# Reshaping a nanobody against a PAS domain S-box protein

The target is a PAS domain S-box protein, possibly just one domain of it. Its binding site spans several strands, neighbouring loops and a short stretch of helix, mixing small hydrophobic side chains with acidic ones.

Target sequence: MLELAVVMNAQGVVEEWTPPAVEFFGFSAEEAVGKSLGDLIVPEALRPYHDMGFKRYVQTRQAHCVGFVVEIEALHKDGRLVPIEMKILPTEASEDLLFQAHIRRLTPES

Starting nanobody: QVQLVESGGGLVQVGGSLRLSCVVSGSDFRYKRVGWYRQAPGKRREMVADISSGGKANYAGSVKGRFTISRDNAKKTSYLQMNNVKPEDTGVYYCRLGVLSPYWGQGTQVTVSS

Predicted complex (target, then binder):
Amino acid sequence: MLELAVVMNAQGVVEEWTPPAVEFFGFSAEEAVGKSLGDLIVPEALRPYHDMGFKRYVQTRQAHCVGFVVEIEALHKDGRLVPIEMKILPTEASEDLLFQAHIRRLTPES
Amino acid sequence: QVQLVESGGGLVQVGGSLRLSCVVSGSDFRYKRVGWYRQAPGKRREMVADISSGGKANYAGSVKGRFTISRDNAKKTSYLQMNNVKPEDTGVYYCRLGVLSPYWGQGTQVTVSS
Repeated sequence: MLELAVVMNAQGVVEEWTPPAVEFFGFSAEEAVGKSLGDLIVPEALRPYHDMGFKRYVQTRQAHCVGFVVEIEALHKDGRLVPIEMKILPTEASEDLLFQAHIRRLTPES
Repeated sequence: QVQLVESGGGLVQVGGSLRLSCVVSGSDFRYKRVGWYRQAPGKRREMVADISSGGKANYAGSVKGRFTISRDNAKKTSYLQMNNVKPEDTGVYYCRLGVLSPYWGQGTQVTVSS
């Protein structure tokens, strides 16, 4: 089962896009770094809900030591929908407020 | 494989200047955050400065206004310009590449003498 991680800032802008993320989503690091993660991989209709949820999580992160978890059907660059779980965790790697997004493909349970 | 090599350390007088370099090989340097850290004897390693892939720099309060971090993506190199150095700047300086599974250099010694 493929599991990957990317880094984003408090505004959800991608700061690190790993080779597994390139393979998984089809976007190169050049295409992804500096862009909103929501704009890249969240279907347009769901973006306001995802953005609101992340913004609320960031505003209350001190009260919640655990990660922010979301399950969505994410967009591949070619338009395919891929069901994923995304766990968002703060990181202490910088004076900037940074977050790791840990992403895995969800498989249907029959 | 990823390697980070710091250089430019040495002896510098109080109030003087020194420029450190961190050369990176084996990684896509352009899309990773670079950090500079230091460790004095008997103290914990502390962050000095970092710079995002987009060039936004941050500094520890103790060095702000005296140190400047920069990066040259074509040379896969980060620089730390240390000006108006103080005795408390003495230590081993390390560069760090990336946030996820970061890579560290072996360090370069900076010694500030009066």

Numbering runs sequentially along each chain rather than following an antibody scheme. All structures here are models, and all binding effects are computed from them, not measured. Each mutant is built on and compared with the template, the best design so far. Swaps are always in the binder.

## 1. Tyr31His

Tyr31 in CDR1 rests on the target's Ala29, Glu30 and Val33. For Tyr31His, predicted binding is higher, and this mutant becomes the template. Histidine touches the same residues, so contacts do not explain the gain, though a smaller polar ring may suit the edge of Glu30.

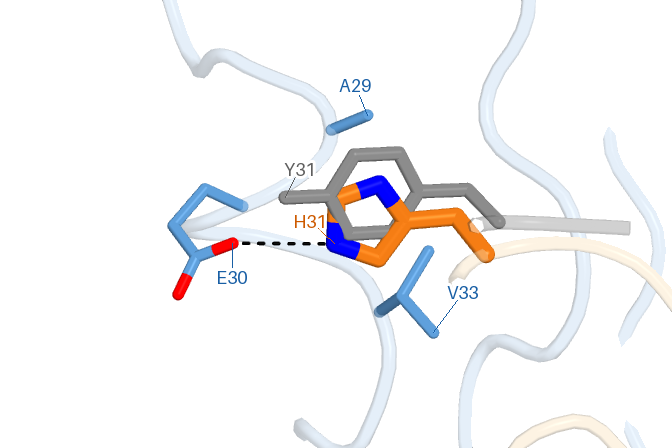
Tyr31His beside target Ala29, Glu30 and Val33, with the old side chain gray, the new one orange and target residues blue. Each close-up shows one of several predicted models, with close polar atoms joined by dashes; only those that persist from model to model count as bonds in the text.

## 2. Arg33Gly/Arg96Gln

Arg33 in CDR1 forms salt bridges with the target's Glu15 and Asp96, hydrogen-bonds to Ser94 and lies against Leu98. The binder's Arg96, in CDR3, grazes target Ala93. Relative to the template, this pair makes a far poorer predicted binder, with no reliable docking arrangement. Losing the Arg33 network is the likelier cause, although both swaps remove positive charge facing an acidic site.

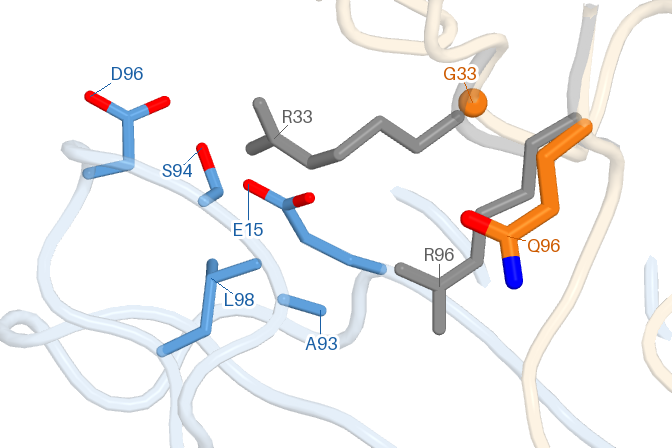
Arg33Gly/Arg96Gln laid onto the template's pose, with target Glu15, Ala93, Ser94 and Asp96.

## 3. Arg33Tyr/Gly98Arg

Arg33 is replaced again, now together with CDR3's Gly98, which just brushes target Glu16. Introducing these swaps is expected to lower binding sharply. Tyr33 lies against the target's Ala93 and Leu98, and Arg98 against Glu16, but the salt bridges vanish. The binder's His31 and Asn58 also lose contacts. A neutral ring apparently cannot replace a charge between two carboxylates.

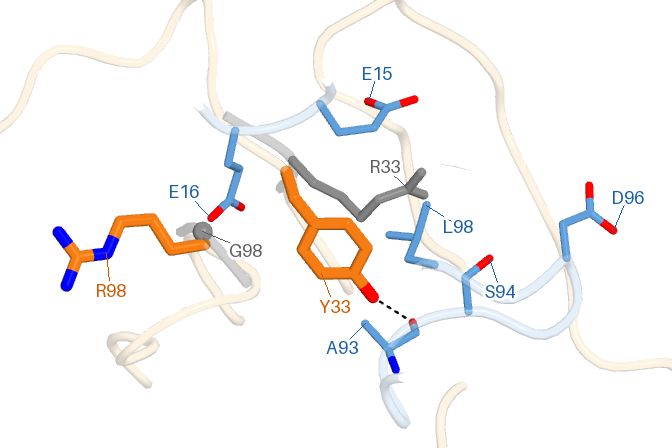
Arg33Tyr/Gly98Arg with target Glu15, Glu16, Ala93, Asp96 and Leu98.

## 4. Lys32Val

Lys32 in CDR1 makes only glancing contact with target Glu16. The swap to valine seems to hurt binding in the model. Valine sits more firmly against Glu16, but that may not repay the loss of a positive charge near acidic residues.

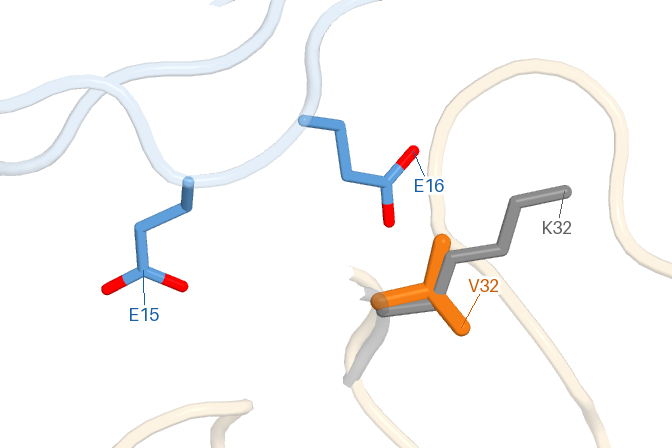
Lys32Val beside target Glu15 and Glu16.

## 5. Lys32Tyr/Arg33Asn

This mutant changes both Lys32, near target Glu16, and Arg33, which bridges Glu15 and Asp96. Swap in tyrosine and asparagine, and the binder ends up much weaker by prediction, without a trustworthy pose. Asparagine is short and neutral, so it probably cannot span the acids, and the second lost charge may add to the damage.

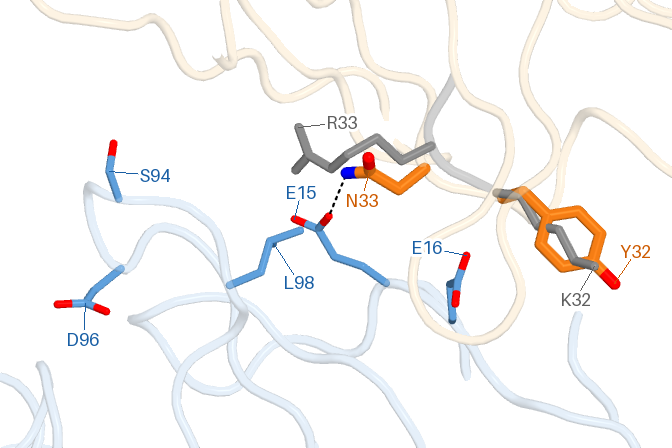
Lys32Tyr/Arg33Asn with target Glu15, Glu16, Ser94 and Asp96.

## 6. Leu100Ser

Leu100 in CDR3 covers the target's Ala5, Val6, Val7 and Gln100, while its backbone hydrogen-bonds to Glu16. With serine here, computed binding is down against the template. Serine keeps the backbone bond, adds another hydrogen bond to Glu16 and touches Leu4, but leaves the former patch uncovered. Burying that largely nonpolar surface seems worth more than the extra bond.

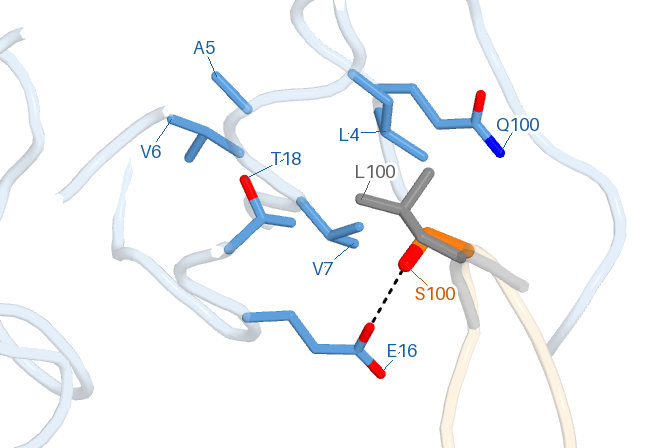
Leu100Ser with target Leu4, Ala5, Val6, Val7, Glu16 and Gln100.

## 7. His31Ser/Asp50His

His31 leans on the target's Ala29, Glu30 and Val33, while Asp50 in CDR2 hydrogen-bonds to Ser94. For this pair, predicted binding is far lower, and the model cannot place the binder with confidence. Serine may cover too little surface, or histidine may fit poorly beside Ser94; the effects cannot be separated.

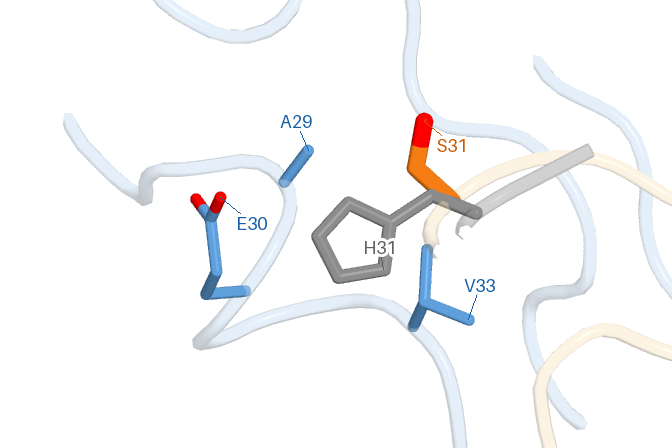
His31Ser beside target Ala29, Glu30 and Val33.

## 8. Ser53Lys

Ser53 in CDR2 lightly touches the target's Glu15 and Val33. Relative to the template, Ser53Lys makes a much poorer predicted binder, and no dependable pose emerges. The cause is unclear, but a nearby acid evidently does not guarantee a home for lysine.

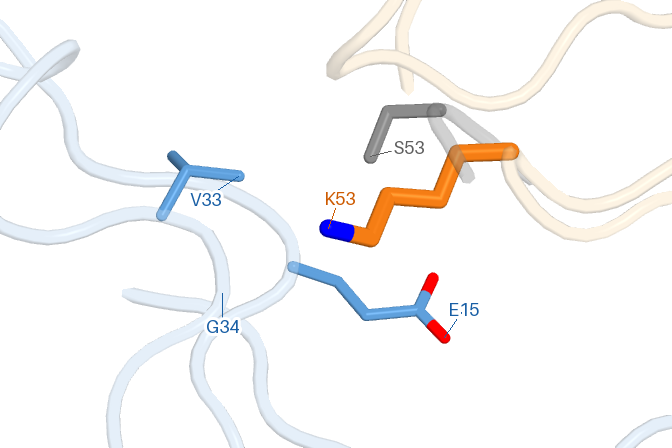
Ser53Lys with target Glu15, Val33 and Gly34.

## 9. Arg33Leu/Tyr59Glu

The salt-bridging Arg33 changes alongside CDR2's Tyr59, which skims target Glu95. Introducing the pair is predicted to lower binding greatly. Leu33 scarcely reaches target Leu98, and Glu59 stays at the fringe of Glu95. A new hydrogen bond from the binder's Ser53 to Glu15 does not compensate. The missing salt bridges probably dominate, perhaps aided by repulsion between the glutamates.

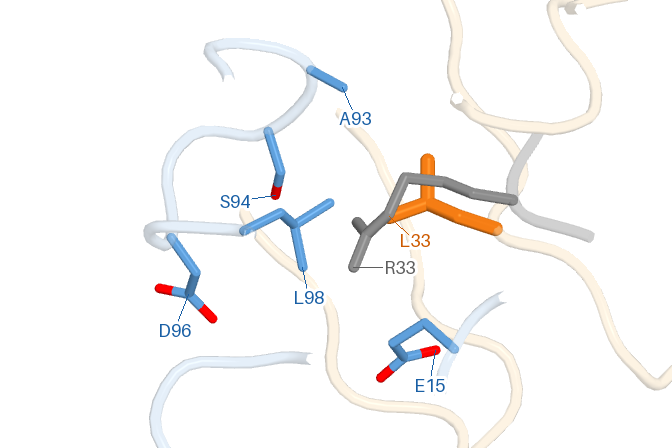
Arg33Leu with target Glu15, Ser94, Asp96 and Leu98.

## 10. Arg30Lys/Gly98Arg

Arg30 in CDR1 has no lasting target contact, and Gly98 sits at the edge of target Glu16. Together, these swaps seem to hurt modelled binding. Lys30 gains a salt bridge to the target's Glu30, while Arg98 hardly engages Glu16. The contacts do not explain the decline, though replacing glycine could strain CDR3.

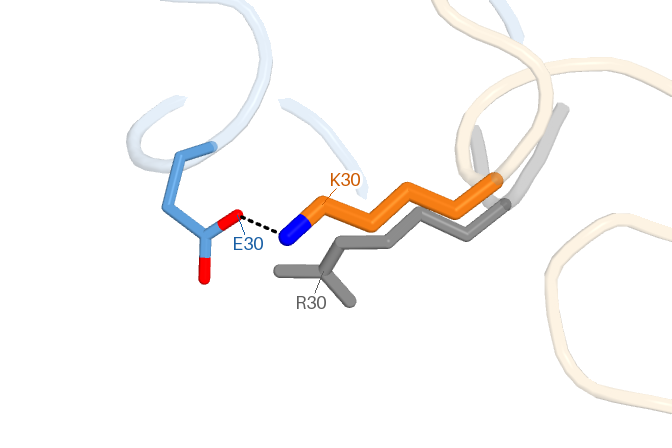
Arg30Lys beside target Glu30.

## 11. Ser52Thr/Lys56Glu

In CDR2, Ser52 grazes target Glu15 and Lys56 forms a salt bridge with Asp96. Swap in threonine and glutamate, and the binder is expected to bind about as well as the template, which stays in place. Thr52 remains marginal and Glu56 makes no persistent contact. The Lys56 bridge therefore looks dispensable, perhaps because it is exposed to water.

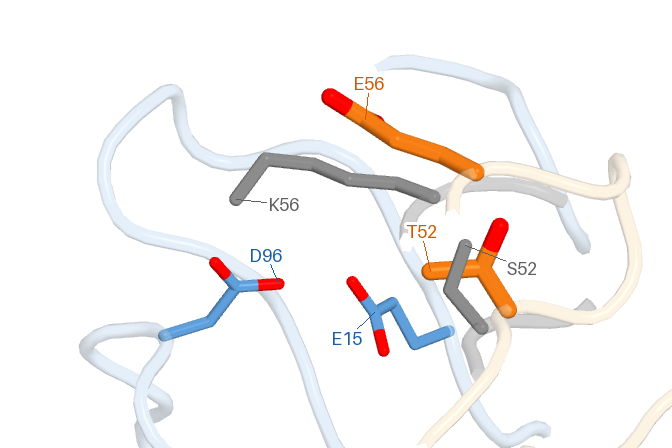
Ser52Thr/Lys56Glu with target Glu15 and Asp96.

## 12. Ser52Lys/Tyr59Lys

Ser52 and Tyr59 only brush the target's Glu15 and Glu95, respectively. With lysine at both, predicted binding is down. Lys52 forms a salt bridge with Glu15, while Lys59 remains peripheral. The contacts offer no clear reason, although Lys52 might compete with Arg33 for the same carboxylate.

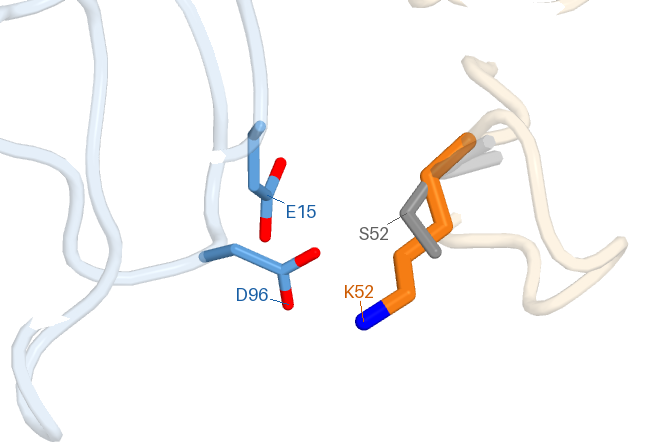
Ser52Lys with target Glu15 and Asp96.

## 13. Ser53Tyr/Tyr103Val

Ser53 is barely in reach of the target's Glu15 and Val33, and Tyr103 in CDR3 has no stable target contact. For this pair, computed binding is higher, and both swaps enter the template. Tyr53 lies across Glu15, Val33 and Gly34, whereas Val103 stays off the target. The broad ring plausibly covers surface that serine left open, though an indirect contribution from Val103 cannot be excluded.

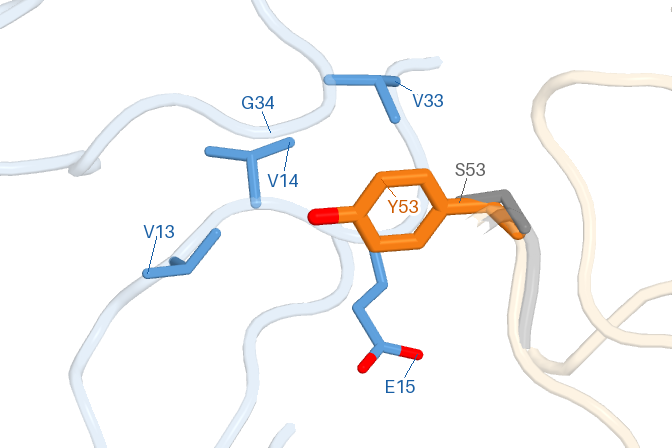
Ser53Tyr with target Glu15, Val33 and Gly34.

## 14. Val99Ala

Val99 in CDR3 nestles against the target's Val7, Glu16 and Ala93, with a backbone hydrogen bond to Glu16. Relative to the template, Val99Ala makes a poorer predicted binder. Alanine retains the bond and the Val7 contact but loses the other packing, and the binder's Arg33 no longer presses against Ser94. Valine's branches seem needed to fill this space.

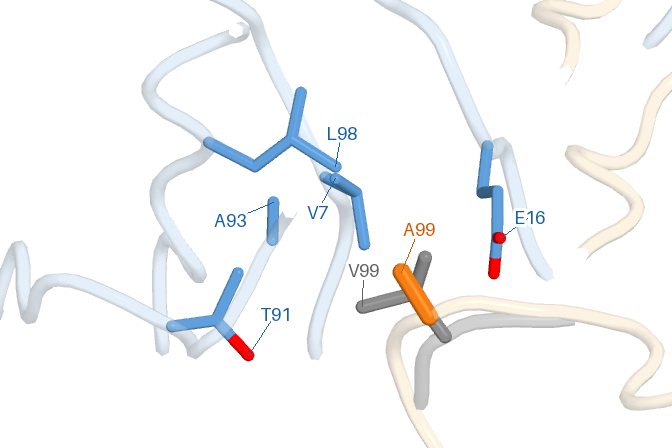
Val99Ala with target Val7, Glu16 and Ala93.

## 15. Asp50Glu/Leu100Tyr

Asp50 hydrogen-bonds to target Ser94 and sits near the like-charged Asp96, while Leu100 covers Ala5, Val6, Val7 and Gln100. Introducing these swaps is expected to raise binding, and both join the template.

Glu50 keeps the Ser94 bond, fits against that residue and reaches the backbone of Glu95, though it is still close to Asp96. Tyr100 contacts the target's Leu2, Ala5, Thr18 and His102, adding a hydrogen bond to the Glu3 backbone while retaining its own backbone bond to Glu16. The binder's Arg96 takes over from Tyr37 in bonding to the target's Ala93 backbone. Longer reach at either position could explain the gain.

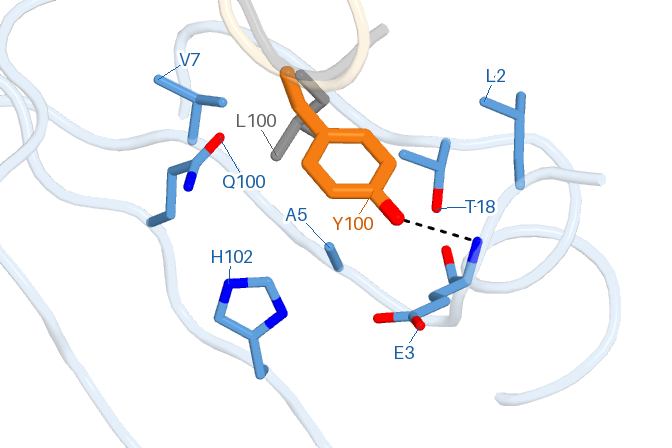
Leu100Tyr with target Leu2, Glu3, Ala5, Thr18 and His102.

## 16. Lys32Tyr/Tyr53Thr

Lys32 skirts target Glu16, and Tyr53 covers Glu15, Val33 and Gly34. This combination seems to hurt predicted binding. Tyr32 settles against Glu16, but Thr53 only skims Glu15 and Val33. Both the lost ring at 53 and the lost charge at 32 are plausible causes, consistent with earlier mutants.

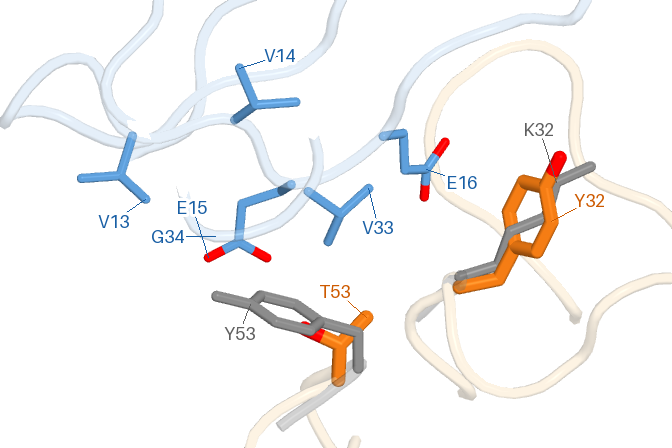
Lys32Tyr/Tyr53Thr with target Glu15, Glu16, Val33 and Gly34.

## 17. Asp28Glu/Tyr100Arg

Asp28 in CDR1 grazes target Ala29, while Tyr100 rests on Leu2, Ala5, Thr18 and His102. Swap in glutamate and arginine, and the binder ends up far weaker in the model. Glu28 has no steady contact. Arg100 forms a salt bridge with target Glu3, touches Ala5 and hydrogen-bonds to Gln100, but abandons Leu2, Thr18 and His102. New polar bonds probably fail to replace the ring's packing, although Glu28 may share the blame.

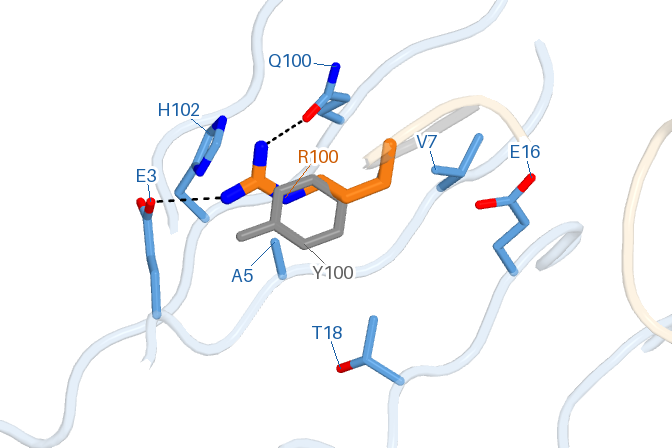
Tyr100Arg with target Glu3, Ala5, Thr18, Gln100 and His102.

## The final design

The best design is mutant 15, carrying Tyr31His/Asp50Glu/Ser53Tyr/Leu100Tyr/Tyr103Val. It is predicted to bind far better than the starting nanobody, with a confidently modelled interface.

Final sequence: QVQLVESGGGLVQVGGSLRLSCVVSGSDFRHKRVGWYRQAPGKRREMVAEISYGGKANYAGSVKGRFTISRDNAKKTSYLQMNNVKPEDTGVYYCRLGVYSPVWGQGTQVTVSS

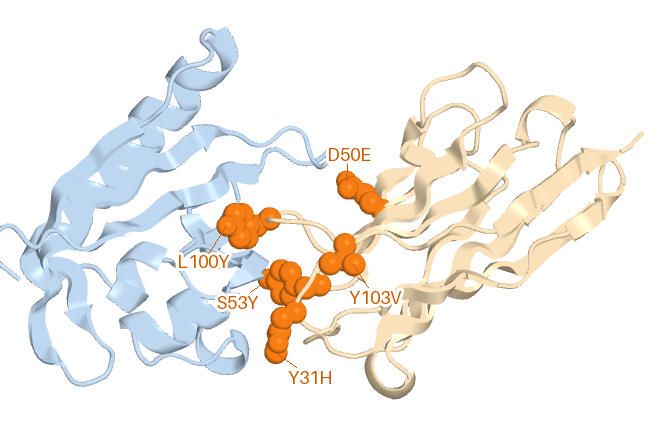
The final complex, with the target pale blue, the binder pale orange and side chains that differ from the start shown as orange spheres.

## What this target wants

The predictions favor arginine at binder position 33, bridging the target's Glu15 and Asp96. Every mutant lacking it fares far worse, although each also carries another swap. In CDR3, they favor valine at 99 and a large hydrophobic or aromatic side chain at 100, with both backbones bonded to target Glu16.

Around this core, they favor histidine at 31 against the target's Ala29, Glu30 and Val33, and retaining lysine at 32. Tyrosine at 53, glutamate at 50 and tyrosine at 100 also belong to the preferred design, though each is supported only as part of a pair.

The predictions argue against shrinking 99 or 100, placing lysine at 53, and adding positive charges simply because the site is acidic. New salt bridges from binder positions 30, 52 and 100 all occur in mutants with weaker predicted binding, while the bridge from 56 appears expendable. Beyond Arg33, well-fitted packing looks more valuable than extra charge pairs.